Interviewer: The target is a SmpA/OmlA domain-containing lipoprotein from Bdellovibrionota, with this sequence: MRLLHICFFLFVACAQIQSESDQLDDIDKVLLVMKTKTTAELVKFFGEPDEISLSDDNKKMKIYRYKKSRVDAYVYGKNRNKISHLTIFFFKDFDNYTYLKKRFEKFKWLEKKLPDNKSGDVASDKYLVEIPERGMQFEYDNHTPKRKVMWIYFE

The starting design is an 82-residue minibinder: MEVTQEVIDEVTKQYKEIIKIYQSLSASKQRKFRKLFQRVKMWYRLLVRAFESGDEDYDPEDLLATALNVFKIFKEEVKASQ

The two are predicted to dock like this:
Amino acid sequence: MRLLHICFFLFVACAQIQSESDQLDDIDKVLLVMKTKTTAELVKFFGEPDEISLSDDNKKMKIYRYKKSRVDAYVYGKNRNKISHLTIFFFKDFDNYTYLKKRFEKFKWLEKKLPDNKSGDVASDKYLVEIPERGMQFEYDNHTPKRKVMWIYFE
Amino acid sequence: MEVTQEVIDEVTKQYKEIIKIYQSLSASKQRKFRKLFQRVKMWYRLLVRAFESGDEDYDPEDLLATALNVFKIFKEEVKASQ
Repeated sequence: MRLLHICFFLFVACAQIQSESDQLDDIDKVLLVMKTKTTAELVKFFGEPDEISLSDDNKKMKIYRYKKSRVDAYVYGKNRNKISHLTIFFFKDFDNYTYLKKRFEKFKWLEKKLPDNKSGDVASDKYLVEIPERGMQFEYDNHTPKRKVMWIYFE
Repeated sequence: MEVTQEVIDEVTKQYKEIIKIYQSLSASKQRKFRKLFQRVKMWYRLLVRAFESGDEDYDPEDLLATALNVFKIFKEEVKASQ
């Protein structure tokens, strides 16, 4: 009984430690992986993928999927040690824009307003950001107070 | 709108249609629309990931609306270019 109670408590604590800060740390891991663009570095930092599937838009690419880190890495089929690009997906309520602005403020940000779909619905106030020196691309919605970023694309 | 498997199947069908449209474009137009097509892919992948995971941190109805909006923008801009 006491050992089982201790194991349950440790399991719950570990699950709650997987948090917003862990996902921000994953950005730094991805930047390290994208310096070499190798599956060896990907596996070093993220471990074995939970799933490998074929890309819908390019049958010569495979997707290495990491469920916990919310990372999709696109790997050339014949050159399985080479990564083409990678995406991180974020939690909806996570304020990562402030982090991105602070972390990458020294680099040039190329921003442009994205077009709205205007069928009379709520106007979107979305912007696309590129940080070429880091191969980063993402978008944010200026409509919300946190300027939510739901994904970052790395190339 | 409730996001069911039937809804995801329909969105997947539309996504595959957009892939075919993009792949049918000239090299010049593929370059022009590359970033917009990338947005299509990212919002689709996020929607499917949210649905498959059942993760309460995602709002699949909002993601559905966003993905369909980006699909519509892609189709309209490509059509206007031809």

How does it sit?

Designer: Its second helix lies across the target's strands. Met42, Trp43 and Leu46 cover a patch formed by target Thr87, Phe89, Met150 and Trp151, with salt bridges around it. The first helix, the third and a loop touch the edges. Residues belong to the binder unless I assign them to the target. All structures here are computed, and so is every verdict on whether binding rises, falls or holds.

Interviewer: What about a candidate with Arg39 to Met, Asp57 to Pro and Asp62 to Leu?

Designer: Arg39 pairs with target Glu139 and rests on target Leu114. Asp57 pairs with target Arg70 and touches target Phe91, while Asp62 has no lasting contact. The candidate is predicted to weaken binding. Met39 keeps the leucine contact, but both salt bridges go, which may explain the loss.

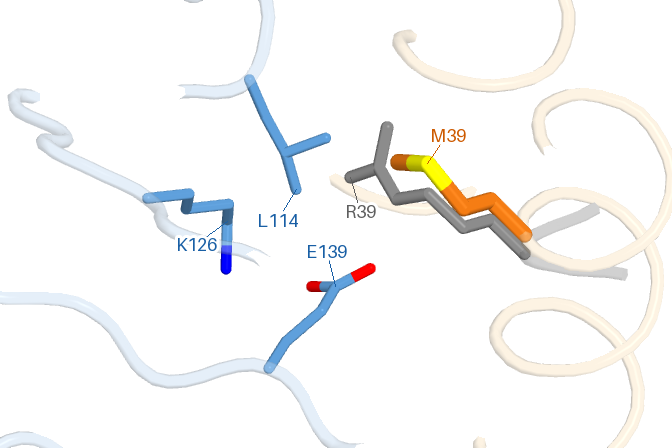
Arg39 to Met near target Leu114, Lys126 and Glu139, with the old side chain gray, the new one orange and target residues blue. These views use one predicted model apiece and draw its polar contacts as dashes; the text follows the consensus of the predictions, so the two can differ.

Interviewer: And Arg39 to Lys with Glu52 to Met?

Designer: Arg39 has those same partners, and Glu52 pairs with target Arg65. The predicted effect is strongly negative. Lys39 still pairs with target Glu139 but leaves target Leu114, and Met52 finds no partner. Positive charge at 39 seems insufficient by itself, though either edit could contribute.

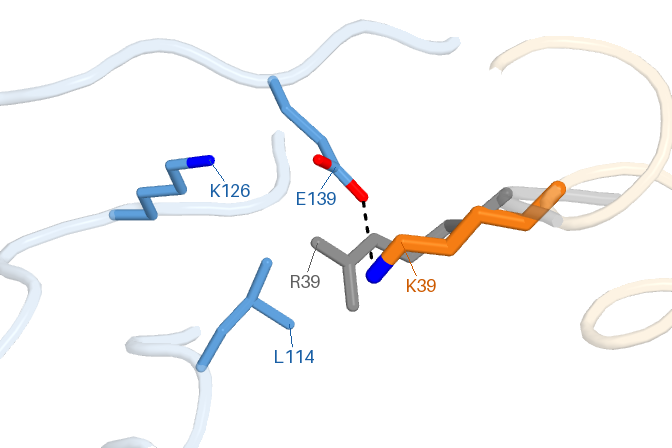
Arg39 to Lys near target Leu114, Lys126 and Glu139.

Interviewer: Phe37 to Tyr and Trp43 to Tyr?

Designer: Phe37 touches target Asp57. Trp43 hydrogen-bonds to target Glu139 and lies against target Met150 and Trp151. Predicted binding is about unchanged. Tyr37 hydrogen-bonds to that aspartate. Tyr43 gives up the methionine but keeps its other partners and bonds to target Lys126, so another aromatic hydrogen-bond donor apparently serves.

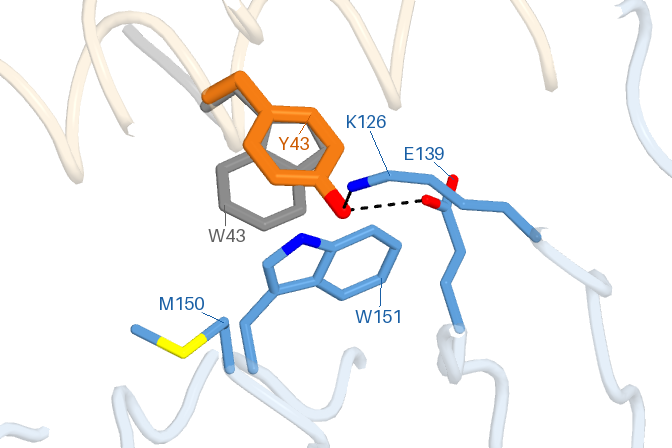
Trp43 to Tyr among target Lys126, Glu139, Met150 and Trp151.

Interviewer: What do Gln23 to Asn and Lys35 to Leu do?

Designer: Gln23 bonds to the backbone of target Asp57, and Lys35 pairs with target Glu130. The pair is predicted to strengthen binding and becomes the current lead. Asn23 has no steady contact. Leu35 sits against target Leu128 and Glu130, while Arg34 takes over the salt bridge. Added packing with the charge pairing preserved may help, but neither edit is isolated.

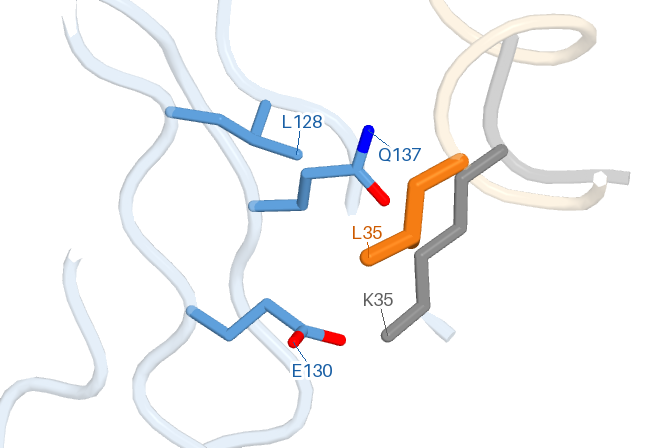
Lys35 to Leu beside target Leu128, Glu130 and Gln137.

Interviewer: How about Met42 to Val, Tyr44 to Val and Glu77 to Thr?

Designer: In the current lead, Met42 covers target Thr87, Trp151 and Tyr153, Tyr44 grazes target Asp56, and Glu77 touches target Pro115. The predicted effect is neutral, and like every tie, this is not carried forward. Val42 covers the same patch plus target Phe89. The other two lose contact, apparently at little cost.

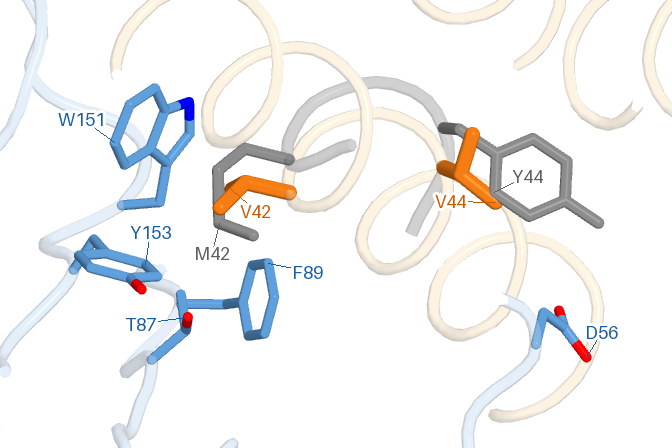
Met42 to Val and Tyr44 to Val, with target Asp56, Thr87, Phe89, Trp151 and Tyr153.

Interviewer: Arg45 to Thr with Asp57 to Ser?

Designer: Arg45 pairs with target Asp56 and Asp57 and bonds to target Tyr74. The binder's Asp57 touches target Phe91 and shares a backbone hydrogen bond with target Lys92. Binding is predicted to hold steady. Thr45 settles on target Phe89, and Ser57 keeps the backbone bond. Arg45 changes partners between models, so its salt bridges may be worth little.

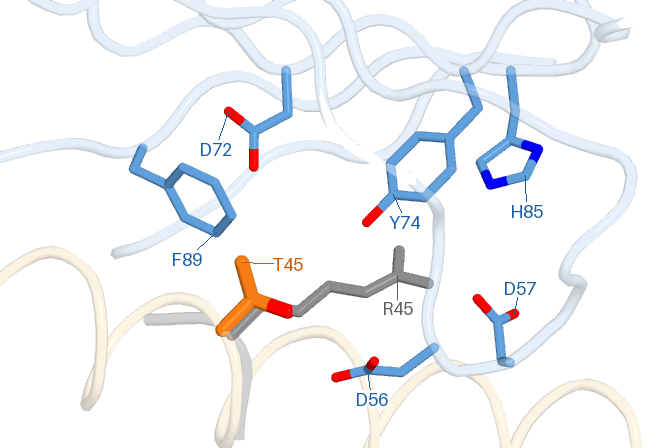
Arg45 to Thr near target Asp56, Asp57, Tyr74 and Phe89.

Interviewer: What happens with Arg39 to Glu and Asp59 to Gln?

Designer: Arg39 pairs with target Glu139, close to target Lys126, and Asp59 only brushes target Lys92. This is predicted to impair binding severely. Glu39 pairs with target Lys126 but faces the like charge of target Glu139, and Trp43 loses packing on target Glu139 and Trp151. Gln59 has no steady contact. Repulsion that unsettles the neighboring tryptophan is a plausible cause.

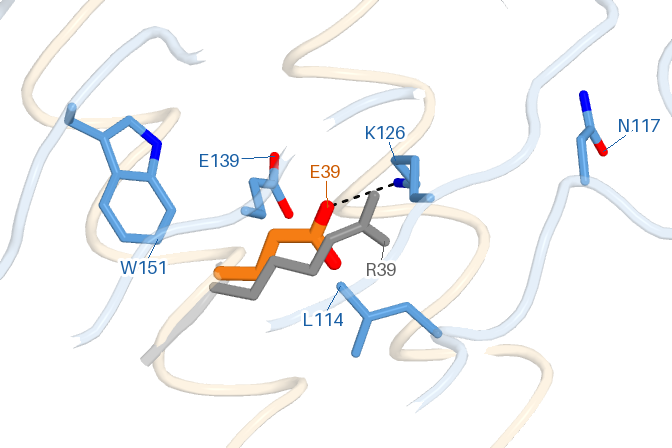
Arg39 to Glu near target Leu114, Lys126, Glu139 and Trp151.

Interviewer: Leu36 to Tyr, Leu46 to Gln and Glu56 to Phe?

Designer: Leu36 touches target Pro115, Leu46 lies on target Phe89 and Met150, and Glu56 has no regular partner. The predicted effect is negative, and large. Tyr36 bonds to target Lys112, Phe56 stays unengaged, and Gln46 loses the methionine. I suspect the polar amide suits this oily patch poorly, though the edits come together.

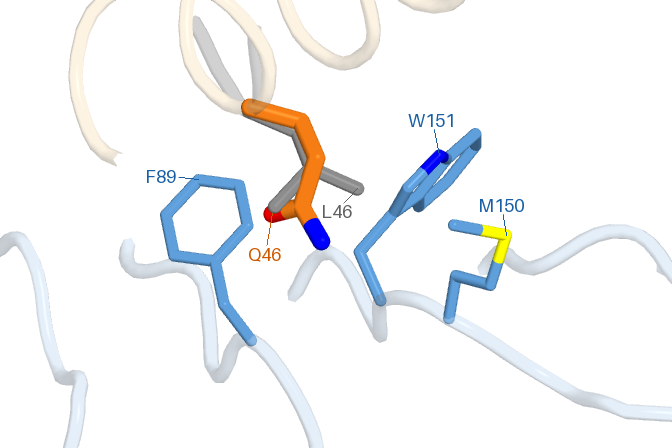
Leu46 to Gln against target Phe89, Met150 and Trp151.

Interviewer: And Tyr44 to Arg, Asp55 to Asn and Tyr58 to Lys?

Designer: Tyr44 skims target Asp56. Asp55 pairs with target Arg70, while Tyr58 bonds to that arginine and lies against it and target Phe91. These edits are predicted to weaken binding. Arg44 gains a salt bridge to target Asp56, but Asn55 and Lys58 both let go of target Arg70. Making the loop more positive beside an arginine probably hurts.

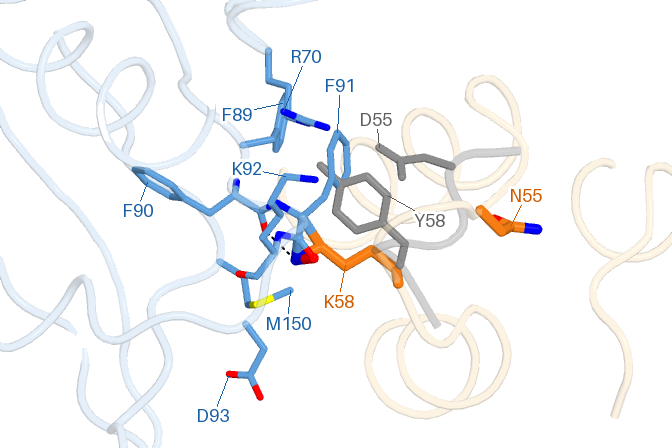
Tyr58 to Lys and Asp55 to Asn near target Arg70, Phe91 and Lys92.

Interviewer: What about Gln38 to Ile with Arg49 to Trp?

Designer: Gln38 rests on target Tyr153. Arg49 pairs with target Asp72 and bonds to the backbone of target Tyr66, but also presses against target Arg65, Arg70 and Phe89. The candidate is predicted to improve binding and becomes the current lead. Ile38 stays on the tyrosine. Trp49 spreads across target Arg65, Lys67, Arg70, Asp72 and Phe89, and Arg45 picks up the aspartate's salt bridge. A broad neutral ring likely suits these positive side chains better than another positive charge, although Ile38 may share the credit.

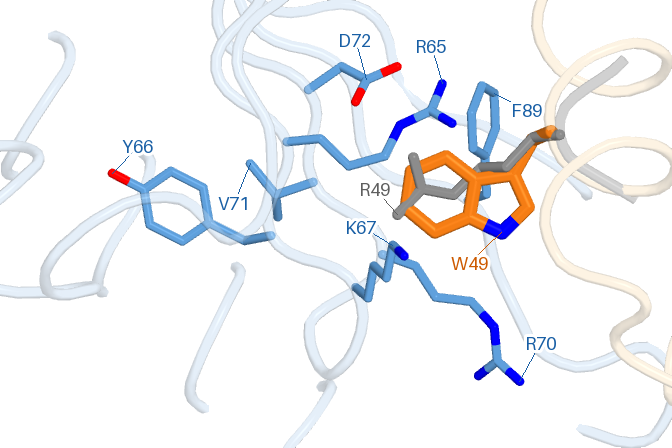
Arg49 to Trp among target Arg65, Lys67, Arg70, Asp72 and Phe89.

Interviewer: Leu36 to Arg and Glu52 to Arg?

Designer: Leu36 now grazes target Leu114, and Glu52 pairs with target Arg65. There is no real predicted change. Arg36 leans on that leucine, while Arg52 has no partner. The lost salt bridge looks dispensable here, which points toward Lys39 as the earlier problem when it came with Met52.

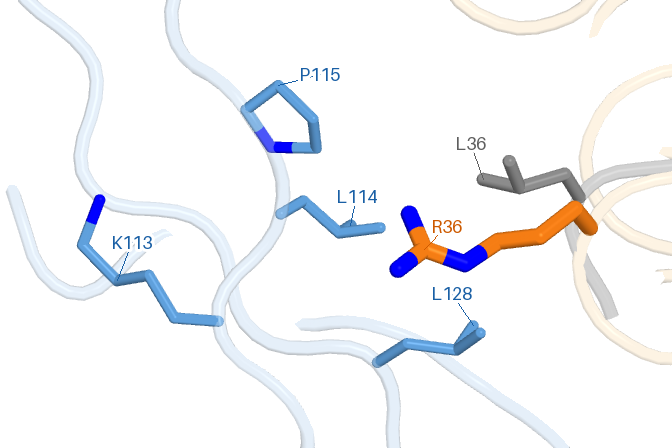
Leu36 to Arg near target Leu114, Pro115 and Leu128.

Interviewer: How do Lys41 to Arg and Asn69 to Gln fare?

Designer: Lys41 pairs with target Asp57 and bonds to target His85, and Asn69 bonds to target Asn117. The predicted effect is neutral. Arg41 keeps the salt bridge and bonds to target Tyr153 instead, seemingly an even trade. Gln69 only brushes its old partner.

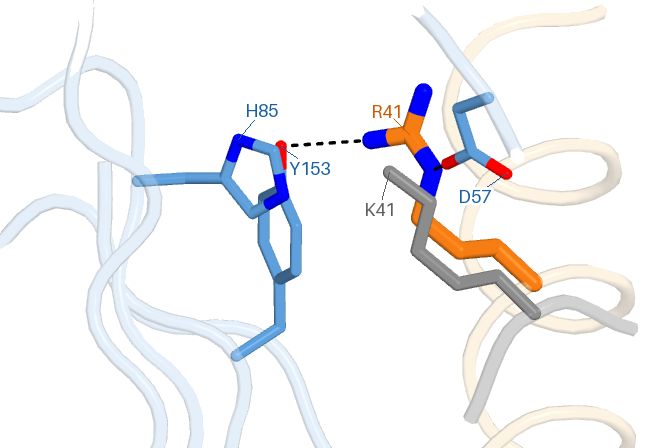
Lys41 to Arg with target Asp57, His85 and Tyr153.

Interviewer: Leu36 to Phe with Glu77 to Gly?

Designer: Both start with faint contacts, Leu36 to target Leu114 and Glu77 to target Pro115. Predicted binding stays level. Phe36 reaches target Lys112 and Leu114, and Gly77 loses touch. Extra packing at this edge seems to buy little.

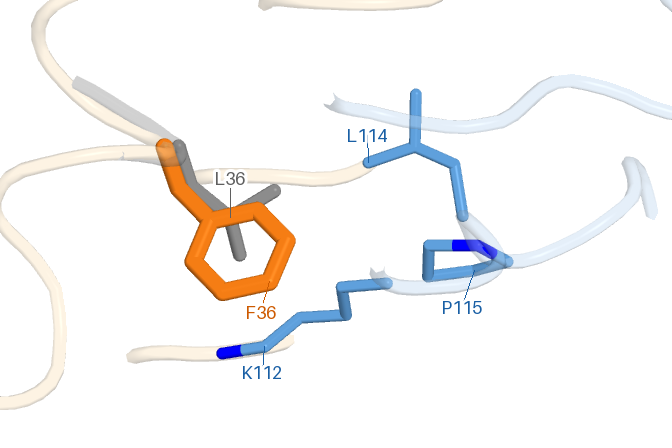
Leu36 to Phe beside target Lys112, Leu114 and Pro115.

Interviewer: And Met42 to Lys with Glu76 to Leu?

Designer: Met42 covers target Thr87, Phe89, Trp151 and Tyr153, and Glu76 touches target Lys118. The pair is predicted to preserve binding. Lys42 leaves the phenylalanine but keeps the rest, and Leu76 grazes target Asn117. Lysine's carbon chain probably stands in for methionine while its tip hydrogen-bonds to the threonine.

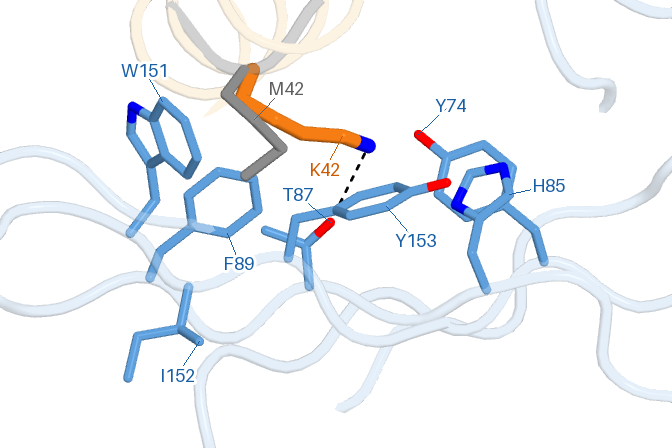
Met42 to Lys among target Thr87, Phe89, Trp151 and Tyr153.

Interviewer: What about Lys41 to Met and Lys72 to Arg?

Designer: Lys41 engages target Asp57 and His85, while Lys72 has no stable partner. The predicted effect is negligible. Met41 rests on target Tyr153, Arg45 takes up a bond to the histidine, and Arg72 skims target Asn117. Position 41 apparently can do without its charge.

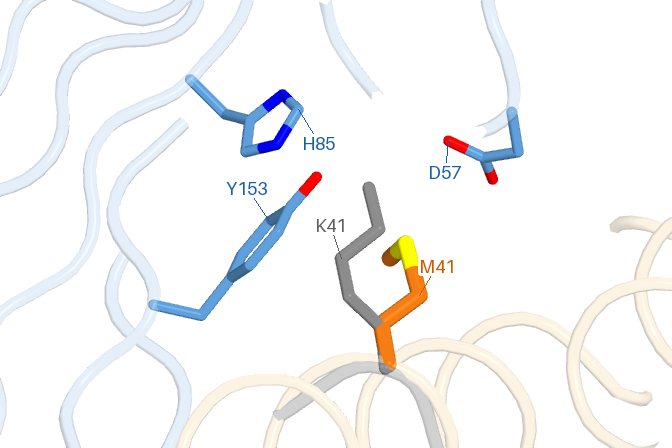
Lys41 to Met near target Asp57, His85 and Tyr153.

Interviewer: Tyr44 to Ser and Ile73 to Leu?

Designer: Tyr44 now bonds to target Asp56, and Ile73 sits on target Pro115. Binding is predicted to stay much the same. Ser44 loses the bond and Leu73 keeps the proline. Trp43 also loses packing on target Met150 and Trp151, and the contacts don't explain why no penalty follows.

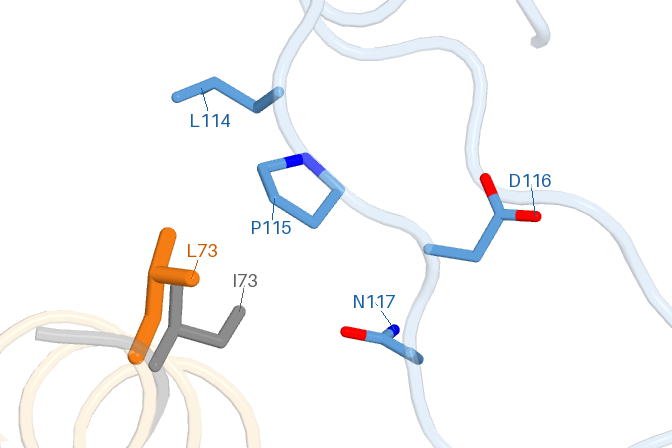
Ile73 to Leu beside target Leu114, Pro115 and Asn117.

Interviewer: What do Trp43 to Arg and Trp49 to Phe do?

Designer: Trp43 spans target Glu139, Met150 and Trp151, and Trp49 covers target Arg65, Lys67, Arg70, Asp72 and Phe89. The candidate is predicted to impair binding. Arg43 pairs with the glutamate but gives up its packing, and Phe49 reaches only target Arg70 and Phe89. Lost aromatic coverage is the likely cost, though I can't divide it between the sites.

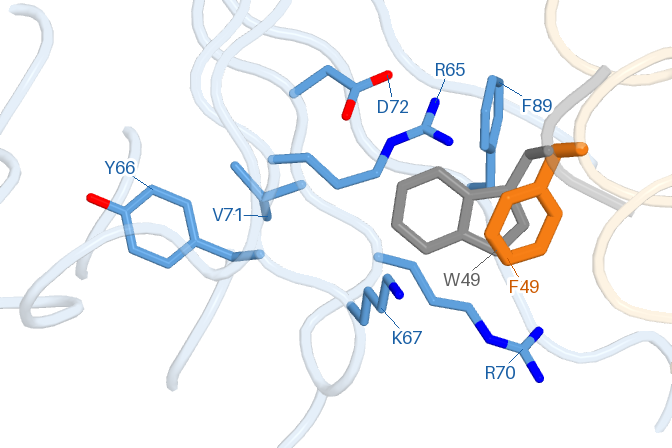
Trp49 to Phe among target Arg65, Lys67, Arg70, Asp72 and Phe89.

Interviewer: Ile38 to Thr, Arg39 to Asn and Ile73 to Val?

Designer: Ile38 rests on target Tyr153, Arg39 engages target Leu114 and Glu139, and Ile73 touches target Pro115. The predicted effect is neutral. Thr38 adds a bond to target Gln137, and Val73 keeps the proline. Asn39 bonds to target Glu139 and touches target Trp151. So arginine isn't indispensable: a hydrogen bond plus packing may substitute, or Thr38 may compensate.

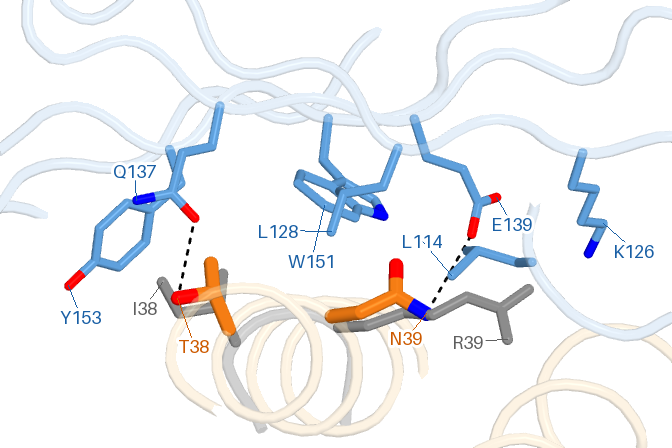
Arg39 to Asn and Ile38 to Thr, with target Leu114, Gln137, Glu139, Trp151 and Tyr153.

Interviewer: How about Leu35 to Lys, Glu56 to Pro and Lys72 to Ser?

Designer: Leu35 lies against target Leu128, Glu130 and Gln137. Glu56 brushes target Lys92, and Lys72 has no steady contact. This is predicted to strengthen binding, making it the current lead. Lys35 keeps the packing, bonds through its backbone to target Gln137 and pairs with target Glu130, whose bridge to Arg34 is missing in the previous lead. That may explain why returning to lysine works here. Pro56 has no partner but could stiffen the loop, and Ser72 grazes target Lys118, so credit remains uncertain.

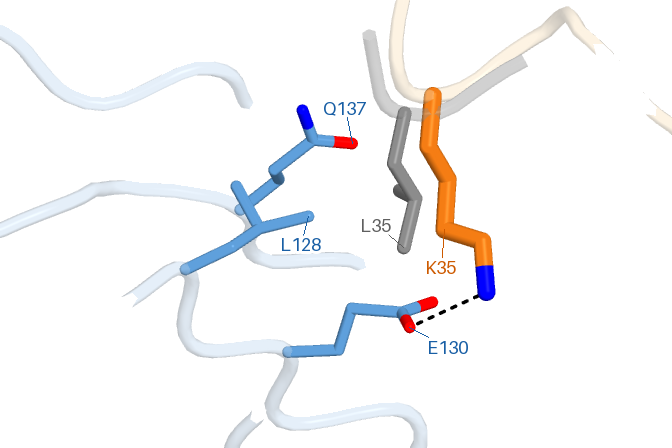
Leu35 to Lys beside target Leu128, Glu130 and Gln137.

Interviewer: Which design comes out best overall?

Designer: That one, with this sequence: MEVTQEVIDEVTKQYKEIIKIYNSLSASKQRKFRKLFIRVKMWYRLLVWAFESGDPDYDPEDLLATALNVFSIFKEEVKASQ

It carries Gln23 to Asn, Gln38 to Ile, Arg49 to Trp, Glu56 to Pro and Lys72 to Ser, with position 35 back at lysine. It is predicted to bind far more strongly than the start, and its modelled interface is confident.

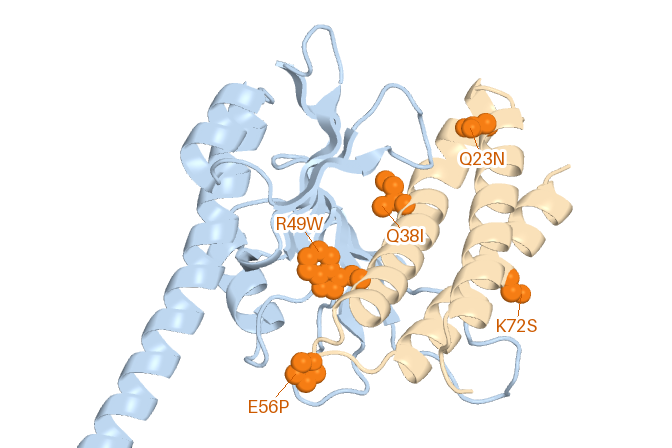
The final complex, with the target pale blue, the binder pale orange and side chains that differ from the start as orange spheres.

Interviewer: So what does this target want from a binder?

Designer: The predictions favor a helix that covers the patch around target Phe89, Met150 and Trp151. That means leucine at 46, tryptophan or tyrosine at 43, and a side chain that packs at 42, where methionine, valine and lysine all serve. They favor tryptophan at 49, among the target's positive residues, and arginine at 39 for target Glu139, with asparagine tolerated in one combination. Position 35 should pack near target Leu128 while it or a neighbor pairs with target Glu130. Isoleucine or threonine at 38 covers target Tyr153, and Asp55 and Tyr58 hold target Arg70. Positions 41, 44, 45 and the third helix's edge contacts look forgiving.

Because the edits come in groups, the warnings are inferences. The predictions argue against glutamate, lysine or methionine at 39, glutamine at 46, replacing the tryptophans with arginine at 43 and phenylalanine at 49, and stripping target Arg70 of its loop partners.